Side-chain changes in a minibinder against a dioxygenase ferredoxin subunit

The starting design was an 80-residue helical minibinder against the ferredoxin subunit of 3-phenylpropionate/trans-cinnamate dioxygenase from Pseudomonadota. All structures and binding changes described here were computed, and none was measured experimentally.

Target: MTAFRFALNSADLPPGKSKAVDLDGQSVLLCNVAGEVFAVENRCTHQGAELEGGRIRNGMIACPLHGVLFDVRTGCGKGPLGRVPLRTFAVQVVDGRIEVAGQSAVETA

Starting binder: PHHFSHLEMAQIYSIYVFQNASDKTFAIFEKKFDKIEAEIEGDPGMSEKKQRKKMLEFRSMFLKVFPNVDEEKLFSKFSQ

Predicted complex (target, then binder):
């Protein structure tokens, strides 16, 4: 398991908002859903647009380009336009700091 | 130009509902979309005609909520 690293102060991510951070060249989108923070890749799997700025409601984020919906908790996309899920990253919040662990390299073949 | 499958067309209506309707209304459309998706994807041999019928049912629900939507503009915005 990779170590957690600082990503963002929790005060800079209010409920219902998202913020992209760069972690070693990976753009990671942090999403606050009713006080709980989730992390997904900041790239829609449909056509590669950045997800930051997309509307968040009911734990879903809509890609700003085409509106494809993804569950920020699991990375799962809705419908045929979102068949490829987003990568997700482990998150913890410690003393007002949002920390993110890199995804394990042991994924799919 | 992008060609949308019938399920993709229904998805585009559902995306519009997400952007423009209440949470309660979107939840209703989401459940219907998920059902249609499961029926279509659970039957790989389903005819295009049957898939279109399910999409048109979804469209009928959509137009009751959004009777004045310009559908041509709606789909063109999602084809980029």

The binder's first helix ran across the site, with Leu7, Glu8 and Gln11 against the target loop spanning Lys78 to Leu81, and Ile15 against the target's Gly67. Binder Phe18 lay among the target's Arg55, Arg57, Ala62 and Leu69. From the second helix, Phe26 and Phe33 added packing, while Asp23, Glu30, Asp34 and Glu41 formed salt bridges to basic target residues. The fourth helix placed Phe78 on the target's His66.

Each variant was built on and compared with the best design so far, called the reference.

1. F18A/D23V/F33L was predicted to weaken binding. Binder Phe18 had filled the patch between the target's Arg55, Arg57, Ala62 and Leu69, Asp23 had paired with target Arg57, and Phe33 had rested on target Gly79. The variant could not be placed reliably on the target. Losing two rings and a charge plausibly removed too much, but the cost could not be divided among them.

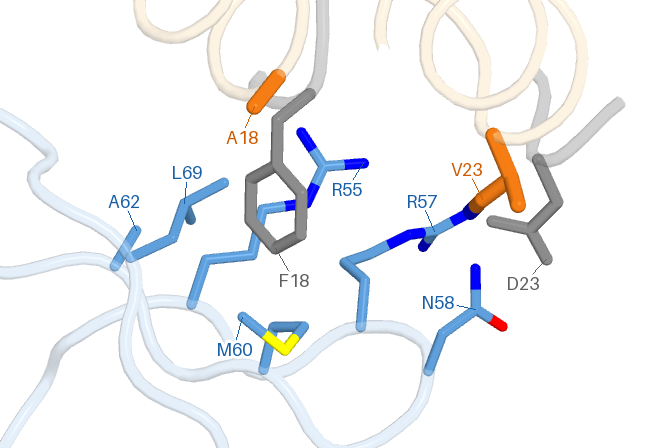
F18A and D23V are shown near target Arg55, Arg57, Ala62 and Leu69, with old side chains gray, new ones orange and target residues blue. The close-ups each come from a single predicted structure, whose polar contacts are dashed; the discussion ignores those that don't recur across predictions.

2. E8F/A21E/Q80M gave weaker predicted binding. In the reference, binder Glu8 leaned on the target's Pro80 and Leu81, the backbone of binder Ala21 hydrogen-bonded to target Arg57, and the binder's terminal Gln80 had no consistent partner. No dependable bound arrangement emerged, leaving the responsible substitution unknown.

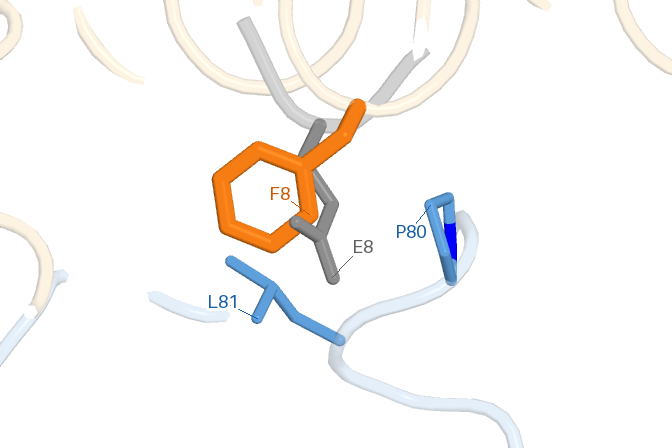
E8F is shown beside target Pro80 and Leu81.

3. E8D alone was predicted to weaken binding, and its position on the target was uncertain. Aspartate keeps the charge but is one methylene shorter, so it may have reached the target's Pro80 and Leu81 less well. It also favors helices less than glutamate does, which could have unsettled the first helix.

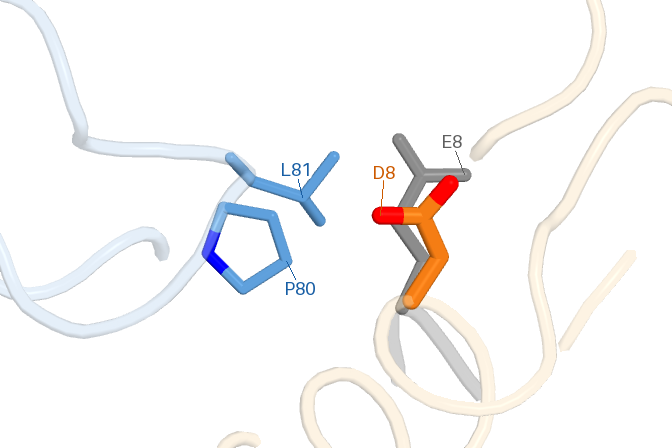
E8D is shown with target Pro80 and Leu81.

4. S14L was predicted to strengthen binding and became the reference. Ser14, in the binder's first helix, had made no lasting contact, whereas leucine packed against the target's Lys78. Binder Phe33 also came to rest on that lysine. The long hydrocarbon stem of a lysine is useful packing surface, and covering it probably accounted for the gain.

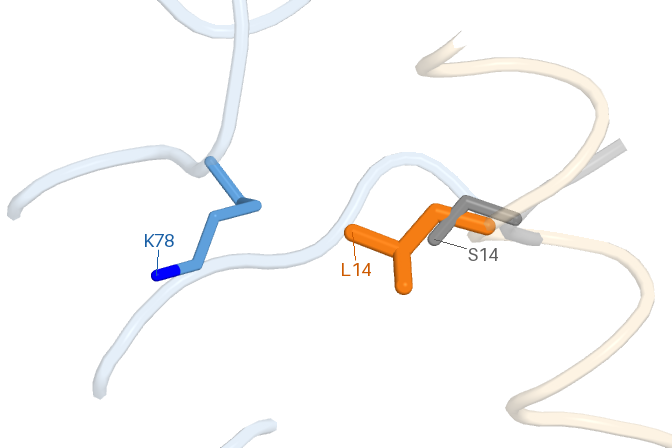
S14L is shown next to target Lys78.

5. F78Y left predicted binding essentially unchanged and was not kept. The binder's fourth-helix ring still lay against the target's His66 and Leu81, and the tyrosine added a hydrogen bond to the His66 backbone. That bond may only have repaid the cost of taking the hydroxyl away from water.

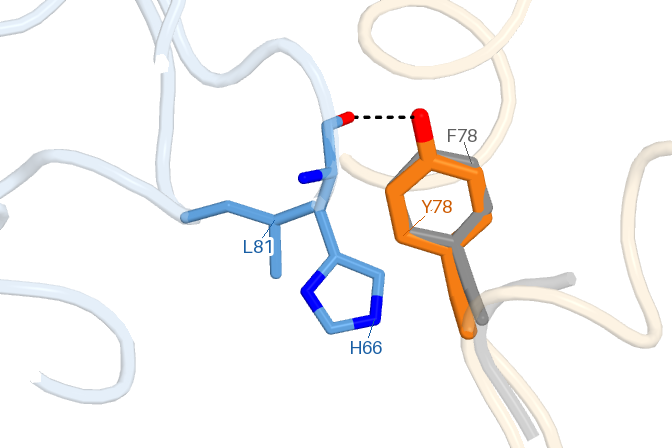
F78Y is shown with target His66 and Leu81.

6. With F18I, predicted binding weakened. In the current reference, binder Phe18 touched the target's Arg55, Arg57, Met60, Ala62 and Leu69. Isoleucine held on to Arg57 and Leu69 but lost the rest, and the backbone of binder Gln19 no longer bonded to target Arg55. Binder Asp23 gained some packing on target Arg57, yet a compact, branched side chain seemed a poor replacement for a broad ring.

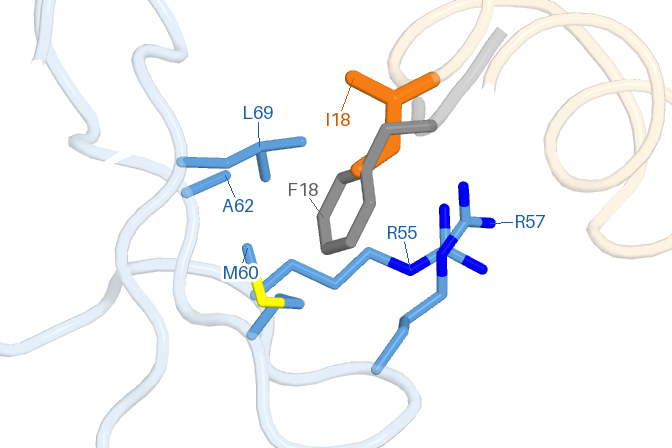
F18I is shown among target Arg55, Arg57, Met60, Ala62 and Leu69.

7. I15M/E37Q/S76A was predicted to strengthen binding, and all three were carried forward. Binder Ile15 had packed on the target's Gly67 and Val68, and the longer, flexible methionine extended along that strand to Leu69. Binder residue 37 only grazed the target loop around Gly79 before and after, and residue 76 stayed out of regular contact. The added reach offered a plausible explanation, although I15M was never tested alone.

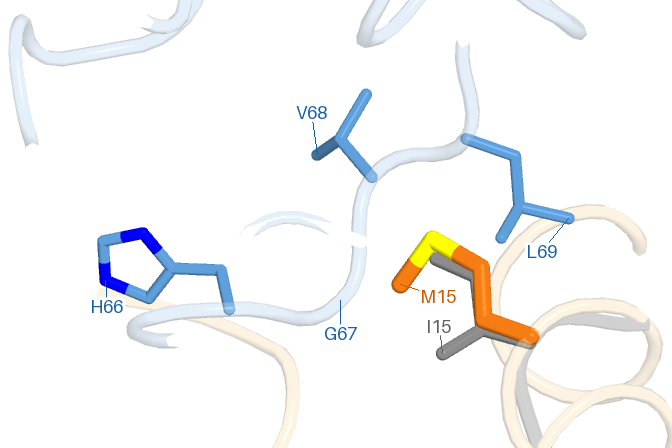
I15M is shown along target Gly67, Val68 and Leu69.

8. Predicted binding weakened with F18L. Leucine packed on the target's Gly67 and Leu69, giving up the ring's contacts with Arg55, Arg57, Met60 and Ala62 and the backbone bond to Arg57. Binder Leu14 also lost target Lys78, and binder Gln19 lost its bond to target Arg55, while binder Asp23 gained packing on target Arg57. Together with the isoleucine result, this suggested that hydrophobicity alone was insufficient at position 18.

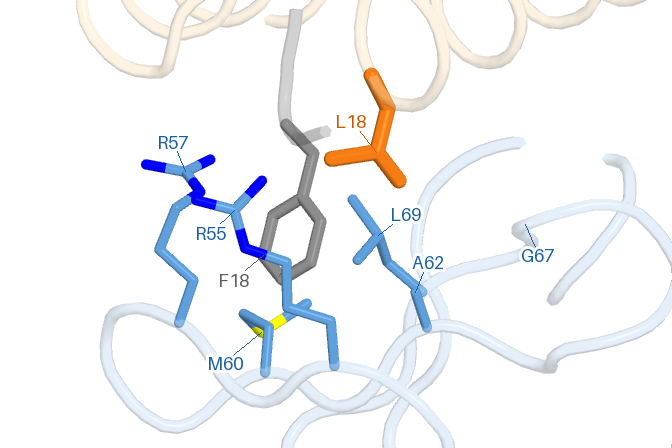
F18L is shown with target Arg55, Arg57, Met60, Gly67 and Leu69.

9. Q11E was predicted to strengthen binding and became the reference. Binder Gln11 had hydrogen-bonded to the backbone of the target's Lys78 and Leu81. Glutamate kept the Leu81 bond and the packing on Gly79 and Leu81, but lost the Lys78 bond and the Pro80 contact. Meanwhile, binder Leu14 gained target Leu69. These contacts did not clearly explain the gain, though a carboxylate may suit a loop that offers backbone NH groups and has basic residues nearby.

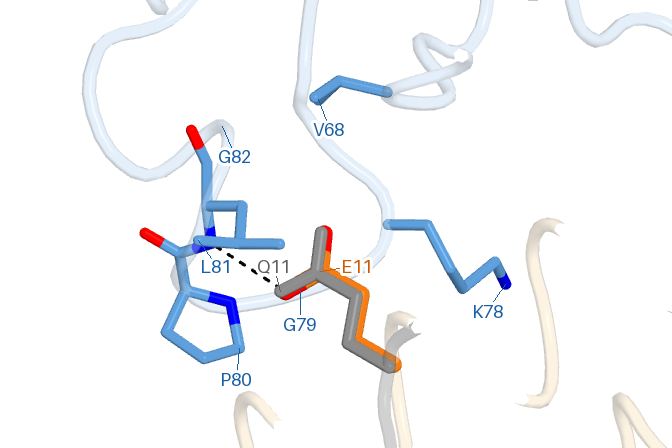
Q11E is shown against target Lys78, Gly79, Pro80 and Leu81.

10. L14K/F33M/F78N was predicted to weaken binding greatly, and no trustworthy placement was found. Binder Leu14 had covered the target's Leu69 and Lys78, Phe33 had covered its Lys78 and Gly79, and binder Phe78 had lain on its His46 and His66. The substitutions removed two rings and put a positive charge where leucine had met a target lysine. Any of these could have contributed.

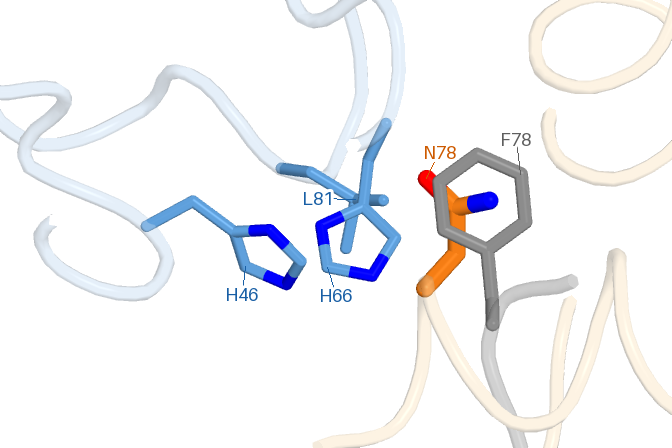
F78N is shown near target His46, His66 and Leu81.

11. For E8Q/S22R/D23E, the prediction was weaker binding. Binder Gln8 still packed on the target's Pro80 and Leu81, but lacked the salt bridge to target Arg83 that Glu8 made in this reference. Binder Glu23 lost the aspartate's salt bridge to target Arg57 despite keeping its charge. Binder Arg22, like the serine before it, only brushed that arginine. Losing the ion pairs while adding positive charge near a basic surface was a likely cause.

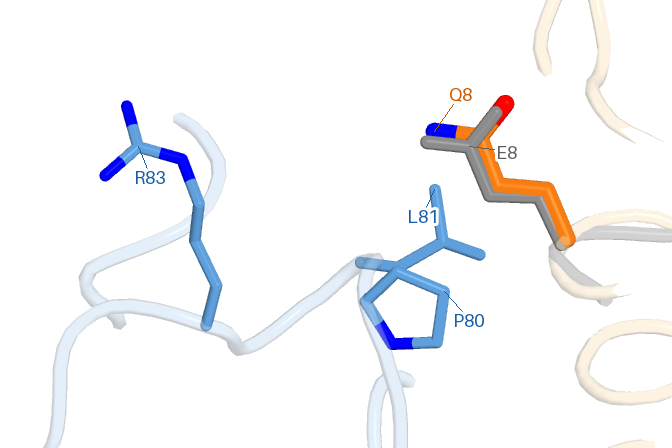
E8Q is shown with target Pro80, Leu81 and Arg83.

12. F18Y made no appreciable difference to predicted binding, so the reference stood. Tyrosine preserved the ring's packing and added hydrogen bonds, including ones to the backbone of the target's Arg55, Arg57 and Met60. Binder Phe26 gained target Met60, while binder Leu14 lost target Leu69. Retaining the ring apparently preserved what mattered, and the extra polar contacts brought no net benefit.

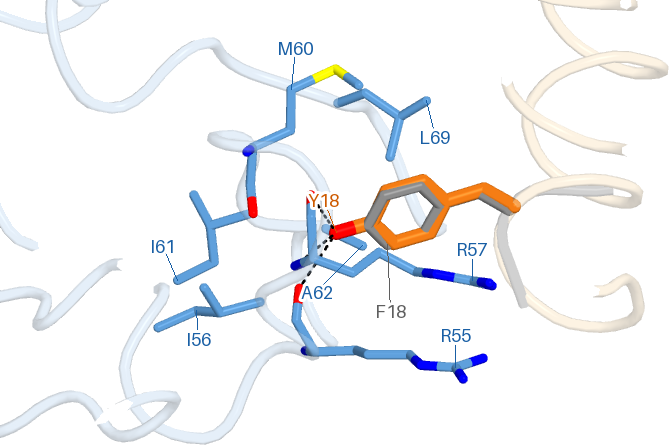
F18Y is shown among target Arg55, Arg57, Met60, Ala62 and Leu69.

13. A large weakening of binding was predicted for E8V/F26G/F33R. Binder Val8 kept the packing on the target's Pro80 and Leu81 but could not pair with Arg83. Binder Gly26 lost the ring's packing on target Asn58 and Leu69, and Arg33 exchanged packing on target Lys78 and Gly79 for a hydrogen bond to the Lys78 backbone. Binder Leu14 also left that lysine. New contacts from binder Glu11 to target Pro80 and binder Phe78 to target Leu81 did not compensate. Glycine may additionally have destabilized the second helix.

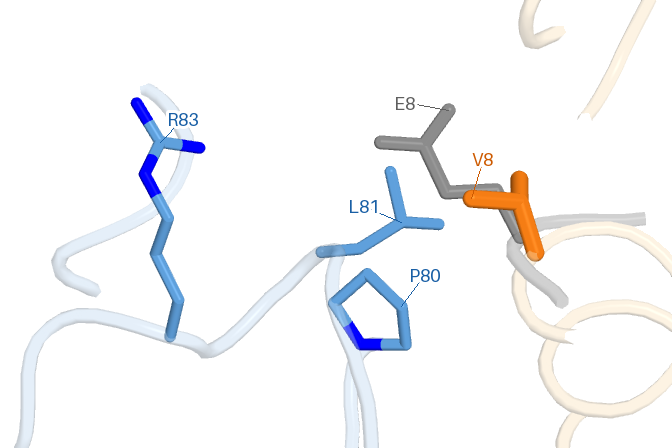
E8V is shown beside target Pro80, Leu81 and Arg83.

14. F18W/F26W/K77Q was predicted to strengthen binding and became the reference. Binder Trp18 kept the phenylalanine's contacts, reached target Ile56 and added a hydrogen bond to the target's Arg57 backbone. Binder Trp26 packed on target Met60 in place of Asn58 and Leu69, and binder Gln19 gained a side-chain bond to target Arg55. In exchange, binder residue 77 lost its backbone bond to target His66, and binder Leu14 lost target Leu69. The larger rings may have filled the patch better, but no substitution was isolated.

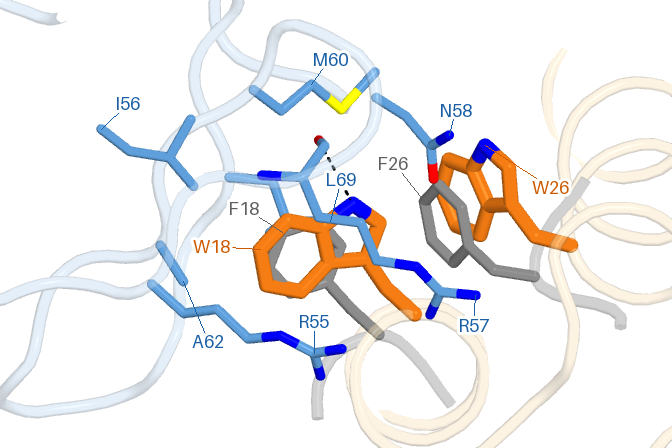
F18W and F26W are shown around target Arg55, Ile56, Arg57, Met60 and Leu69.

15. D23P/Q37N/Q77Y weakened binding in the prediction. Binder Asp23 had formed a salt bridge with the target's Arg57 and a hydrogen bond with its Asn58, and proline could supply neither. Binder residues 37 and 77 remained at the fringe of the interface. The contacts therefore pointed toward position 23, without proving it responsible.

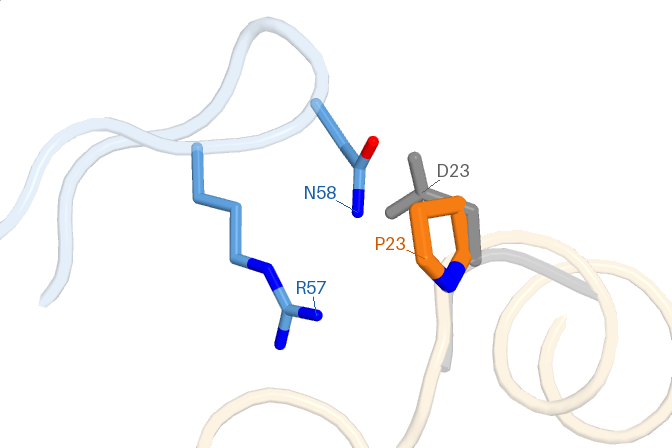
D23P is shown next to target Arg57 and Asn58.

16. E11Y/W26F/S79A was predicted to weaken binding sharply. Binder Tyr11 packed along the target from Lys78 to Leu81 and bonded to the backbone of Leu69 and Lys78, but lost the glutamate's bond to Leu81. Binder Ile12 also lost target Leu81, binder Phe26 only skimmed the target Met60 that tryptophan had covered, and binder residue 79 stayed uninvolved. The bulky tyrosine may have shifted the helix, although the smaller ring at 26 could also have mattered.

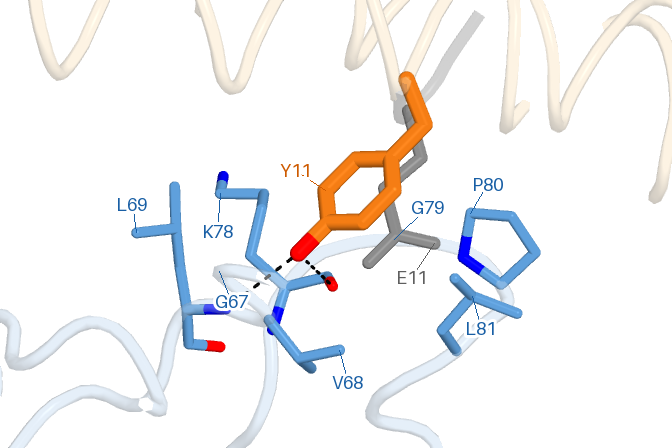
E11Y is shown with target Leu69, Lys78, Gly79, Pro80 and Leu81.

17. Much weaker binding was predicted for E8D/Q19L/F78Y. Binder Asp8 kept the target's Leu81 but lost Pro80, which binder Glu11 now touched. Binder Leu19 retained its backbone bond to target Arg55 and lost the side-chain one, while binder Tyr78 again bonded to the target's His66 backbone. On earlier references E8D alone had been unfavorable and F78Y neutral, so suspicion fell on the aspartate, possibly compounded by Q19L.

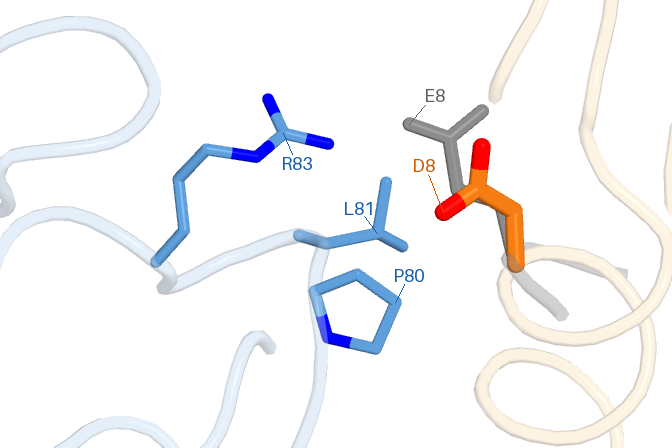
E8D is shown near target Pro80, Leu81 and Arg83.

The best design overall was variant 14, carrying Q11E/S14L/I15M/F18W/F26W/E37Q/S76A/K77Q. Its modelled interface was confident, and it was predicted to bind far more strongly than the starting design.

Final binder: PHHFSHLEMAEIYLMYVWQNASDKTWAIFEKKFDKIQAEIEGDPGMSEKKQRKKMLEFRSMFLKVFPNVDEEKLFAQFSQ

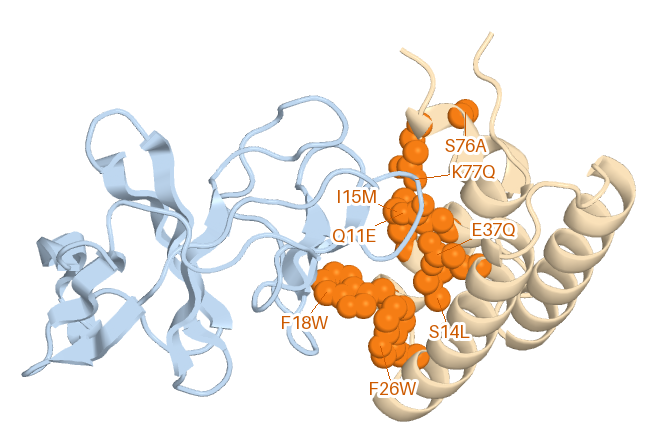
The final complex is shown with the target pale blue, the binder pale orange and side chains that differ from the start as orange spheres.

For this target, the predictions favored an aromatic ring at binder position 18, in the patch formed by the target's Arg55, Arg57, Met60, Ala62 and Leu69. Phenylalanine and tyrosine performed alike, and tryptophan featured in the best design alongside Trp26. They also favored leucine at binder position 14 against the stem of target Lys78. The best design added Met15 along the target's Gly67 to Leu69 strand, and retained Phe33 on target Lys78 and Gly79 and Phe78 on target His66.

Around that core, the predictions favored acids of a particular length: glutamate at binder positions 8 and 11 against the target's Leu81 loop and, on less direct evidence, aspartate at 23 facing target Arg57. Binder Gln19 bonded to target Arg55, and binder Glu30 and Asp34 paired with target Lys78, though those two acids were never varied.

The clearest things to avoid were aliphatic side chains at binder position 18 and aspartate at 8. Combined substitutions also argued against removing the rings at 26, 33 and 78, placing tyrosine at 11, or adding positive charge near the target's basic residues. Extra hydrogen bonds from a tyrosine at 18 or 78 brought no predicted gain.